# A minibinder against a PEGA domain-containing protein

The surface that the binder covered on its target, a PEGA domain-containing protein from Pseudomonadales, was built largely from strands and the loops around them. Tryptophan, tyrosine and leucine side chains lay there among arginines and acidic residues.

Target sequence: MRFWLLALLSMVISGCITPYESDSPDSVELLSNYPILRLDGNPVQDPYRVLMSAGEHEIEIQFKTYSNEPICRFVLDAIDNTRYEVTDSGDEFPLTLYRWVYVNKLWSRRTAPLNPLSCN

Starting binder, 64 residues: QDDEEDEEFHFMKEVEINGEIYRAYLEIRKKKDKNGNKYYLIKFYIRKRGKIIFEVYFIIKIIQ

Predicted structure:
Amino acid sequence: MRFWLLALLSMVISGCITPYESDSPDSVELLSNYPILRLDGNPVQDPYRVLMSAGEHEIEIQFKTYSNEPICRFVLDAIDNTRYEVTDSGDEFPLTLYRWVYVNKLWSRRTAPLNPLSCN
Amino acid sequence: QDDEEDEEFHFMKEVEINGEIYRAYLEIRKKKDKNGNKYYLIKFYIRKRGKIIFEVYFIIKIIQ
């Protein structure tokens, strides 16, 4: 039942907490829960949020364990006006890149899981 | 209905808290314990720049 999920989110707005709509026209937004180091070989300014064009991009993200800091590499064929997010994966790889689907002013599904080419 | 055992639902919304932008996440996972009993694990958390700054979770049993 999805209505109680919407009710939970609505309760968050009762005080100093308000919904925010980001202004990201005509670009691809990449979010990450780990530092993005490079986009297409170039260092990025904000390691947790990068704007880029549609098309193929190479992305390097640093993951940290207790013993090392491996770099995960992704090749993403980005779709315009889309939000992507790199976060922890469950099993096979330390990180996975997802596409978010926007429904009713809420990012409501992660789809199209993309594994890194390498994490070393 | 075994295809629901791996079902995950993910929601995210940006929120403003005292003038700062955070990402609020809701995860719902259908799981099975060692005895085959199905339950939902519901996790709500807030991230700032990748760091989780608040997290709670709930378990709701599925009565058969």
């Amino acid at each position: 039942m999805r209505f109680w999920l919407l009710a939970l989110l609505s309760m968050v707005i009762s005080g100093c907490i308000t919904p925010y709509e980001s202004d990201s026209p005509d670009s691809v937004e990449l979010l990450s829960n780990y530092p993005i180091l490079r986009l297409d070989g170039n260092p990025v300014q904000d390691p947790y949020r990068v704007l880029m064009s549609a098309g193929e991009h190479e992305i390097e993200i640093q993951f940290k364990t207790y013993s090392n800091e491996p770099i995960c590499r992704f090749v993403l064929d980005a779709i315009d006006n889309t939000r992507y997010e790199v976060t922890d994966s469950g099993d096979e790889f330390p990180l996975t890149l997802y596409r978010w689907v926007y429904v009713n002013k809420l990012w409501s599904r992660r789809t199209a899981p993309l594994n890194p080419l390498s994490c070393n | 209905q075994d295809d629901e055992e791996d079902e995950e639902f993910h929601f995210m919304k940006e929120v403003e808290i005292n003038g700062e932008i955070y990402r609020a996440y809701l995860e719902i996972r259908k799981k099975k314990d060692k005895n085959g009993n199905k339950y939902y694990l519901i996790k709500f958390y807030i991230r700032k720049r990748g760091k989780i700054i608040f997290e709670v979770y709930f378990i709701i049993k599925i009565i058969q």

The binder's first strand ran along this surface, forming backbone hydrogen bonds with target Trp107, Tyr20 and Thr18, while its second and third strands added side-chain contacts. Structures and effects on binding alike came from a predictive model's assessment of the interface, and none was measured. Each mutant was made from, and compared with, the best design so far, called the incumbent.

## The first strand near target Trp100

The first mutant was His10Ser/Ile21Lys. Binder His10, in the first strand, had rested against target Trp100 and Arg110 and hydrogen-bonded to the latter, while Ile21, in the second, had touched target Tyr20. Predicted affinity fell. The binder could not be placed with confidence, so neither change could be singled out.

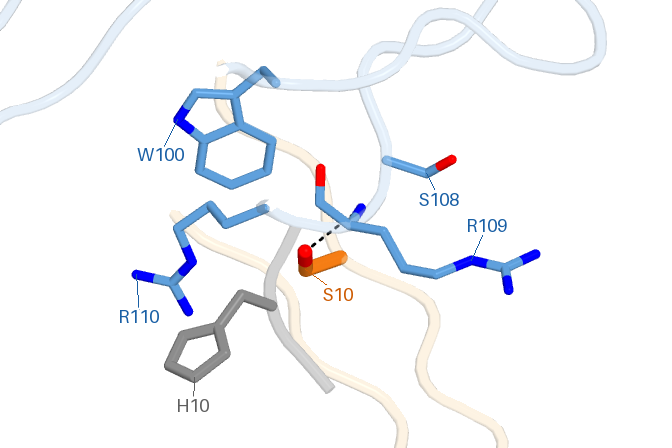
His10Ser, with the old side chain in gray, the new one in orange, and target Trp100, Ser108, Arg109 and Arg110 in blue. Throughout, dashed lines are the polar contacts of just the one model drawn; the text goes by what most predictions agree on, which may be fewer bonds.

His10Arg/Phe44Asn replaced the same histidine and a third-strand phenylalanine that had no persistent target contact. The mutant came out behind in the prediction, and its position was uncertain. Arginine may have been repelled by target Arg110, or the loss of an aromatic ring may have loosened the binder's fold.

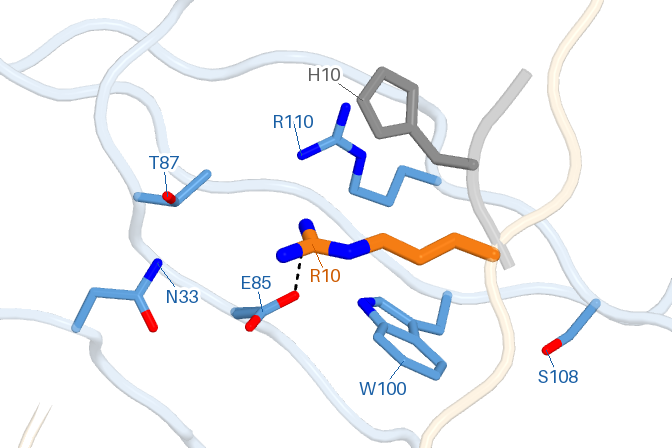
His10Arg beside target Trp100, Ser108 and Arg110.

His10Ala/Phe11Leu trimmed that histidine and exchanged its neighbor, which had lain against target Ser108. Predicted binding was reduced. Ala10 still touched target Trp100 and Arg110 and gained a backbone bond to Arg109, and Leu11 still met target Ser108. However, the hydrogen bond to Arg110 disappeared, as did links from binder Lys13 to target Glu21 and Lys105 and from binder Asn18 to target Cys16. The smaller side chains may have seated the strand less well.

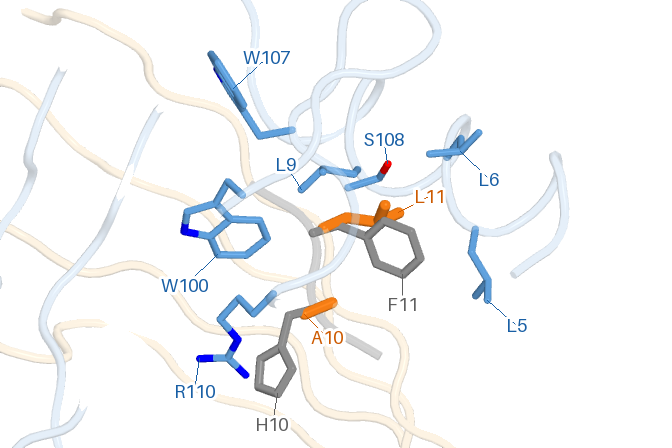
His10Ala/Phe11Leu near target Trp100, Trp107, Ser108 and Arg110.

## The patch around target Arg83 and Trp107

Met12Lys/Lys13Arg/Leu26Phe/Arg49Val spanned several parts of the binder. In the first strand, Met12 had nestled against target Arg83, Trp100 and Trp107, and Lys13 had engaged target Glu21, Lys105 and Leu106. Second-strand Leu26 had no regular partner, while the binder's loop residue Arg49 had paired with target Asp46 and leaned on Tyr48. Predicted affinity fell sharply, and no reliable arrangement emerged. A lysine beside target Arg83 was a plausible cause, though the changes were not separated.

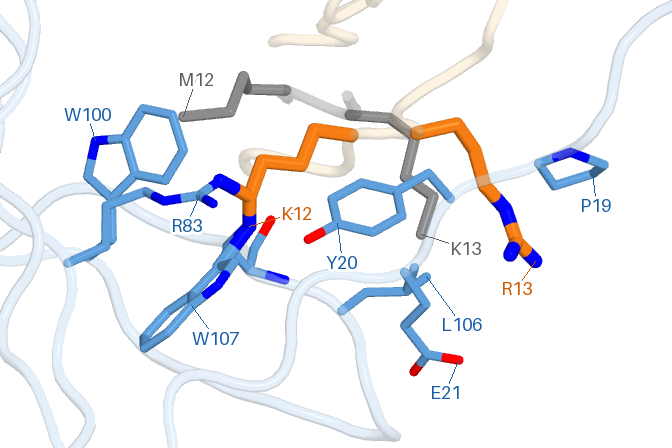
Met12Lys/Lys13Arg among target Glu21, Arg83, Trp100, Leu106 and Trp107.

Met12Tyr/Ile17Lys put a ring in the methionine's place and a charge at the end of the first strand, where binder Ile17 had met the target's own Ile17. The pair was predicted to destabilize the complex greatly. With no dependable structure to inspect, either the ring's bulk or the charge at a hydrophobic contact could have been responsible.

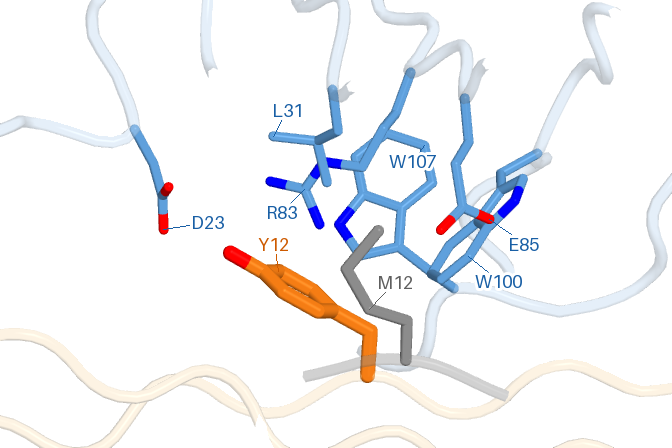
Met12Tyr with target Leu31, Arg83, Trp100 and Trp107.

Met12Val altered only the methionine that had lain against the target's arginine and tryptophans. It came out far behind in the prediction, without a well-defined binding mode. Valine is hydrophobic and suits strands, but it was probably too short to fill this patch.

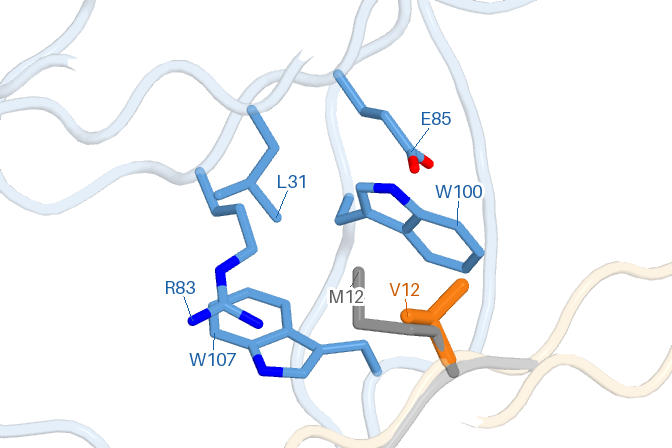
Met12Val, overlaid on the earlier design's pose, near target Arg83, Trp100 and Trp107.

Met12Tyr/Val15Ile combined the tyrosine with a change at binder Val15, which had only grazed the target loop from Ile17 to Tyr20. Predicted affinity rose, and this mutant became the incumbent. Tyr12 lay against target Leu31, Trp100 and Trp107, kept the backbone bond and hydrogen-bonded to Arg83. Ile15 reached target Ile17. Elsewhere, binder Glu8 gained a salt bridge to target Arg109, and binder Asn18 lost its bond to target Cys16. Fuller hydrophobic packing at either changed site may have helped. Since tyrosine could evidently fit, Ile17Lys became the likelier cause of the earlier setback.

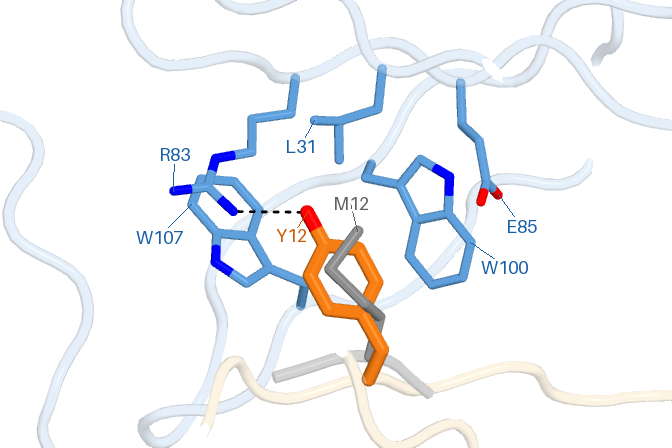
Met12Tyr among target Leu31, Arg83, Glu85, Trp100 and Trp107.

Next came His10Ala/Tyr12Gln/Glu14Asp/Lys30Leu. In the new incumbent, His10 had contacted target Trp100 and Arg109, Tyr12 had covered the tryptophans, and Glu14 had touched target Tyr20 and formed a salt bridge with Arg83. Second-strand Lys30 had no lasting contact. Predicted binding was reduced. Gln12 hydrogen-bonded to target Arg83 and Glu85 but missed Leu31, Ala10 held target Arg109 only through the backbone, and Asp14 preserved the salt bridge. The new polar bonds apparently did not repay the lost packing.

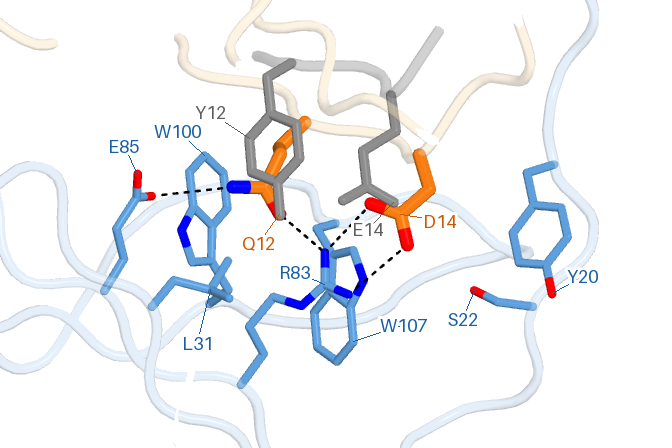
Tyr12Gln/Glu14Asp beside target Tyr20, Arg83, Glu85 and Trp107.

## The first strand along target Ser108 and Arg109

Phe11Gln/Tyr12Met removed the ring that had covered target Ser108 and returned methionine to the tryptophan patch. Predicted affinity fell steeply. Gln11 still touched Ser108, and Met12 met target Leu31, Arg83 and both tryptophans, but the side chains of binder Glu8 and His10 lost their hold on target Arg109. Because methionine had fitted before, suspicion fell on the missing phenylalanine, although it was not tested alone.

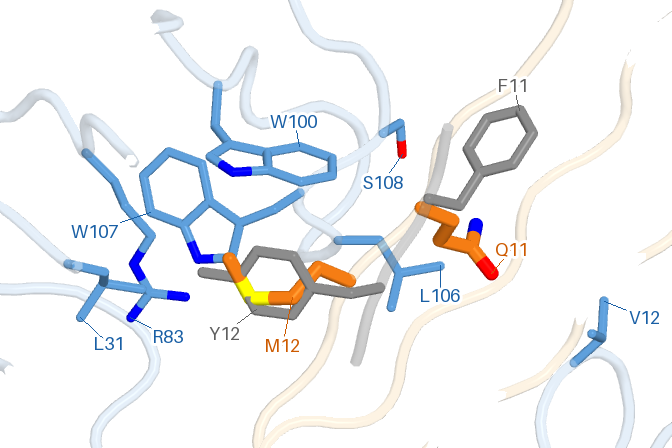
Phe11Gln/Tyr12Met near target Arg83, Trp100, Trp107 and Ser108.

Phe9Glu changed a first-strand residue that had made no sustained contact with the target. It was predicted to stabilize the complex and was carried forward in the incumbent. Glu9 found no regular partner either, so the contacts did not explain the gain.

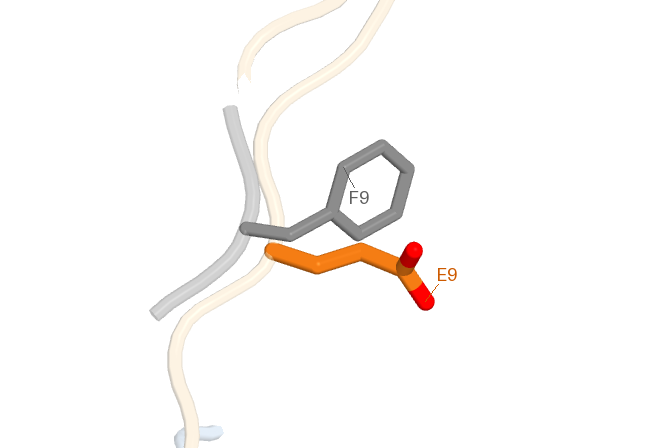
Phe9Glu, with no target residue near enough to be drawn.

Phe11Gly/Tyr12Met/Glu14Asp/Ile15Val shrank side chains that had touched, respectively, target Ser108, the tryptophans, Arg83 and Ile17. The mutant came out far behind in the prediction. Met12, Asp14 and Val15 kept those partners, but Gly11 scarcely reached the target. Binder His10 lost its side-chain contacts with target Arg109, and binder Arg23 its salt bridge to target Glu85. Glycine, flexible and lacking a side chain, may have unsettled the strand.

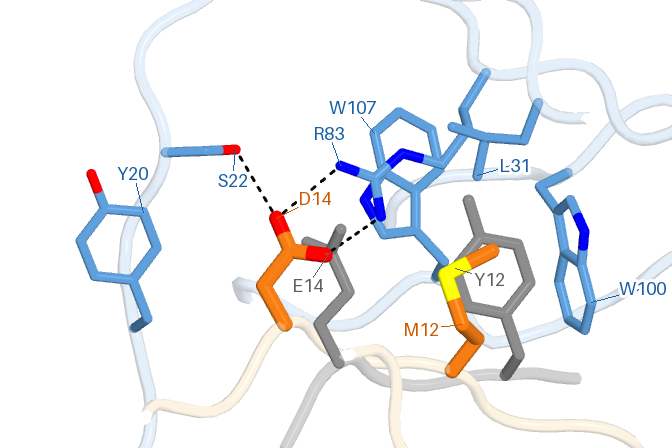
Tyr12Met/Glu14Asp with target Tyr20, Leu31, Arg83 and Trp107.

## The charged surface around target Tyr20 and Arg83

Glu14Arg/Ile17Val reversed the charge that had paired with target Arg83 and shortened the side chain resting on target Ile17. Predicted binding was greatly reduced, and the binder had no trustworthy placement. Trading a salt bridge for repulsion between arginines seemed the likeliest reason, though valine may have contributed.

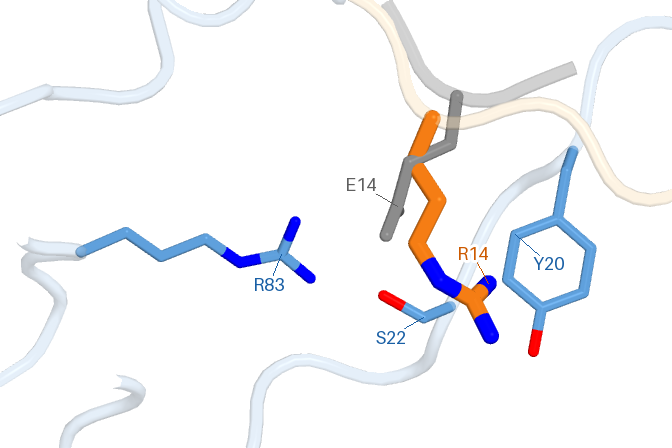
Glu14Arg, superimposed on the earlier design's pose, beside target Tyr20, Ser22 and Arg83.

Tyr12Lys/Gly50Asp replaced the tyrosine that had bonded to target Arg83 and a loop glycine that had brushed target Ser32 and Asn33. The changes were predicted to destabilize the complex severely. Its geometry was left unresolved, but lysine again looked ill suited to a largely hydrophobic site beside an arginine.

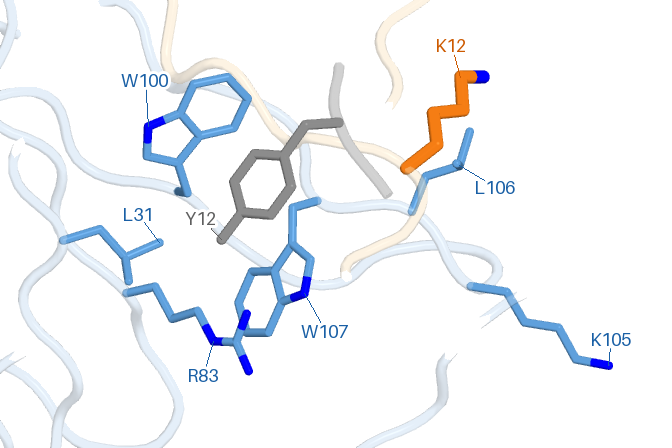
Tyr12Lys, placed on the earlier design's pose, near target Arg83, Trp100 and Trp107.

In Tyr12Arg/Lys13Met/Ile17Leu/Arg49His, the outgoing binder residues had supplied packing on the tryptophans, a salt bridge to target Glu21, contact with target Ile17 and a salt bridge to target Asp46. Predicted affinity fell by a wide margin. No clear binding mode remained, perhaps because those ion pairs were removed just as a positive charge arrived beside target Arg83.

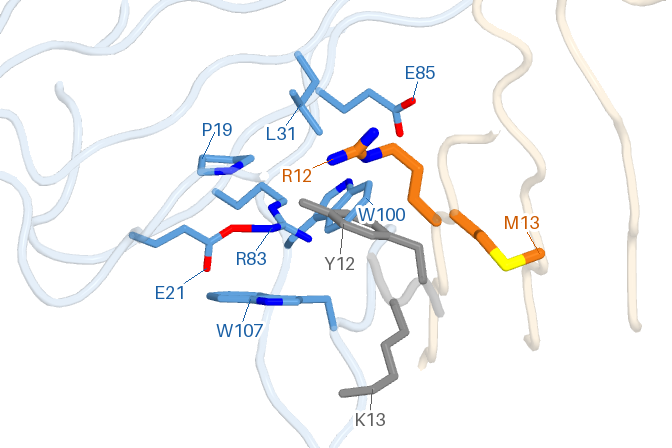
Tyr12Arg/Lys13Met among target Pro19, Glu21, Arg83 and Trp107.

Tyr12Glu/Lys13Glu/Glu14Arg/Ile17Val put an acid on the tryptophan patch, reversed the charges that had paired with target Glu21 and Arg83, and trimmed the partner of target Ile17. It came out far behind in the prediction, with its docking uncertain. Both reversals would have brought like charges together, which probably contributed.

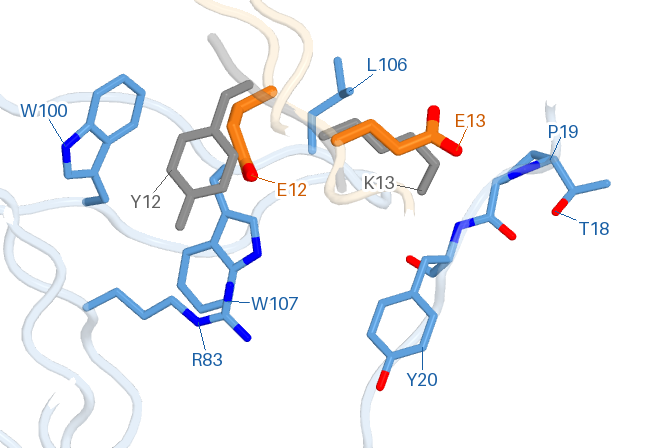
Tyr12Glu/Lys13Glu, overlaid on the earlier design's pose, with target Pro19, Arg83, Leu106 and Trp107.

Tyr12Met/Glu14Asp/Ile21Lys/Arg23Tyr involved the first two strands. Binder Tyr12 and Glu14 had both bonded to target Arg83, Ile21 had touched target Tyr20, and Arg23 had engaged target Leu31, Asn33 and Glu85. Predicted binding was improved, and all four changes passed into the incumbent.

The binder shifted on the surface. Met12 lay against target Leu31, Arg83 and Trp100, and Asp14 kept the salt bridge. Lys21 still touched target Tyr20 while pairing with target Asp23 and Glu29, despite the nearby target Arg49 and Arg83. Tyr23 rested on target Leu31 and hydrogen-bonded to Glu29. Binder Ile42 reached target Leu5 and binder Arg47 bonded to target Asn33, though binder Lys13 released target Glu21. Better matching of the target's acidic groups plausibly helped, but no single change could be credited.

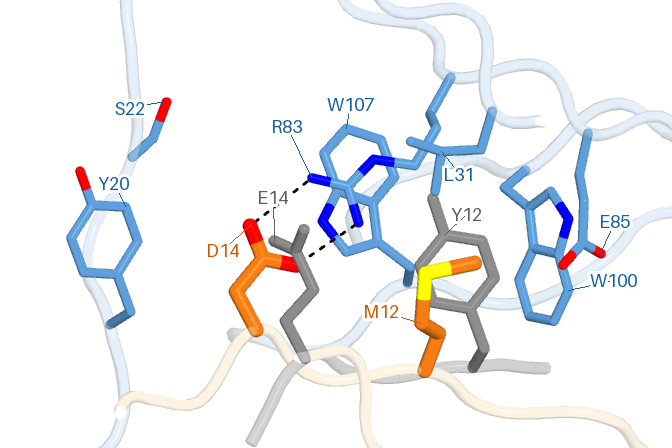
Tyr12Met/Glu14Asp beside target Tyr20, Leu31, Arg83 and Trp100.

## The flanks of the first strand

Phe11Trp/Phe58Asn enlarged the ring on target Ser108 and replaced a fourth-strand phenylalanine that had no consistent target contact. Predicted affinity fell. Trp11 additionally reached target Leu106, and binder Met12 regained packing on target Trp107. However, the side chain of binder His10 left target Arg109 for Arg110, and binder Asp14 lost its backbone bond to target Tyr20. The larger ring may have displaced the strand, or Asn58 may have weakened the fold.

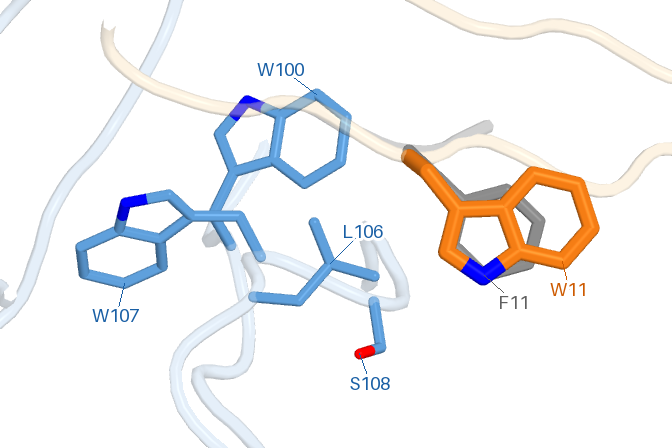
Phe11Trp near target Trp100, Leu106, Trp107 and Ser108.

Glu16Lys reversed the charge of a binder residue that had touched target Tyr20 and formed a backbone bond with Thr18. Predicted binding was essentially unchanged, and the incumbent stayed. Lysine preserved both interactions, presumably because neither depended on charge.

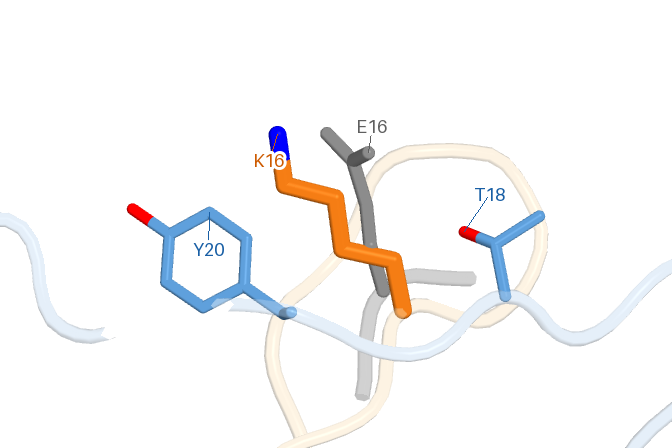
Glu16Lys beside target Thr18 and Tyr20.

Glu5Ile/Glu8Asp altered the beginning of the first strand, where Glu5 had no fixed partner and Glu8 had paired with target Arg109. The mutant came out about level in the prediction and was not adopted. Ile5 remained unengaged, and the shorter Asp8 hardly reached Arg109, suggesting that this salt bridge contributed little.

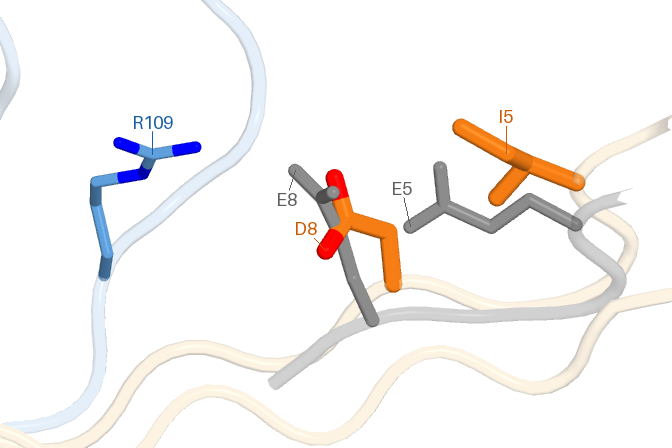
Glu5Ile/Glu8Asp with target Arg109.

## The interface as a whole

The best design carried Phe9Glu/Glu14Asp/Val15Ile/Ile21Lys/Arg23Tyr, with methionine restored at position 12. It came out far ahead of the starting binder in the prediction, and its interface was modelled with confidence.

Final sequence: QDDEEDEEEHFMKDIEINGEKYYAYLEIRKKKDKNGNKYYLIKFYIRKRGKIIFEVYFIIKIIQ

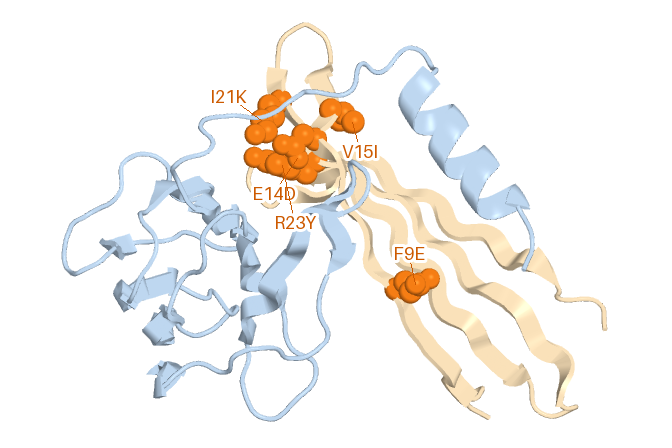
The final complex, with the target in pale blue, the binder in pale orange and side chains that differ from the start as orange spheres.

The predictions favored a first strand held by backbone bonds to target Arg109, Trp107, Tyr20 and Thr18. Binder position 12 called for a large, uncharged side chain, methionine or tyrosine, over the tryptophan patch. Valine alone was very costly there, as was every mutant that put a charge there. The leading designs also kept His10, Phe11 and Lys13, an acid at 14 facing target Arg83, and isoleucines at 15 and 17 against target Ile17, although these preferences were inferred from combined changes. Glutamate was preferred to phenylalanine at 9 for no visible reason, while positions 5, 8 and 16 tolerated the changes tried.

Beyond that strand, the favored arrangement set binder Lys21 and Tyr23 against the target's acidic patch around Glu29, Tyr25 against target Glu85 and Trp100, and Arg47 and Arg49 against target Asn33 and Asp46. Hydrophobic binder residues Ile28, Ile42 and Phe44 covered the target's helical Leu5, Leu8 and Val12. The predictions argued most strongly against a short or charged residue at binder position 12 and, more tentatively, against a positive charge at 14, lysine at 17, or glycine or glutamine at 11.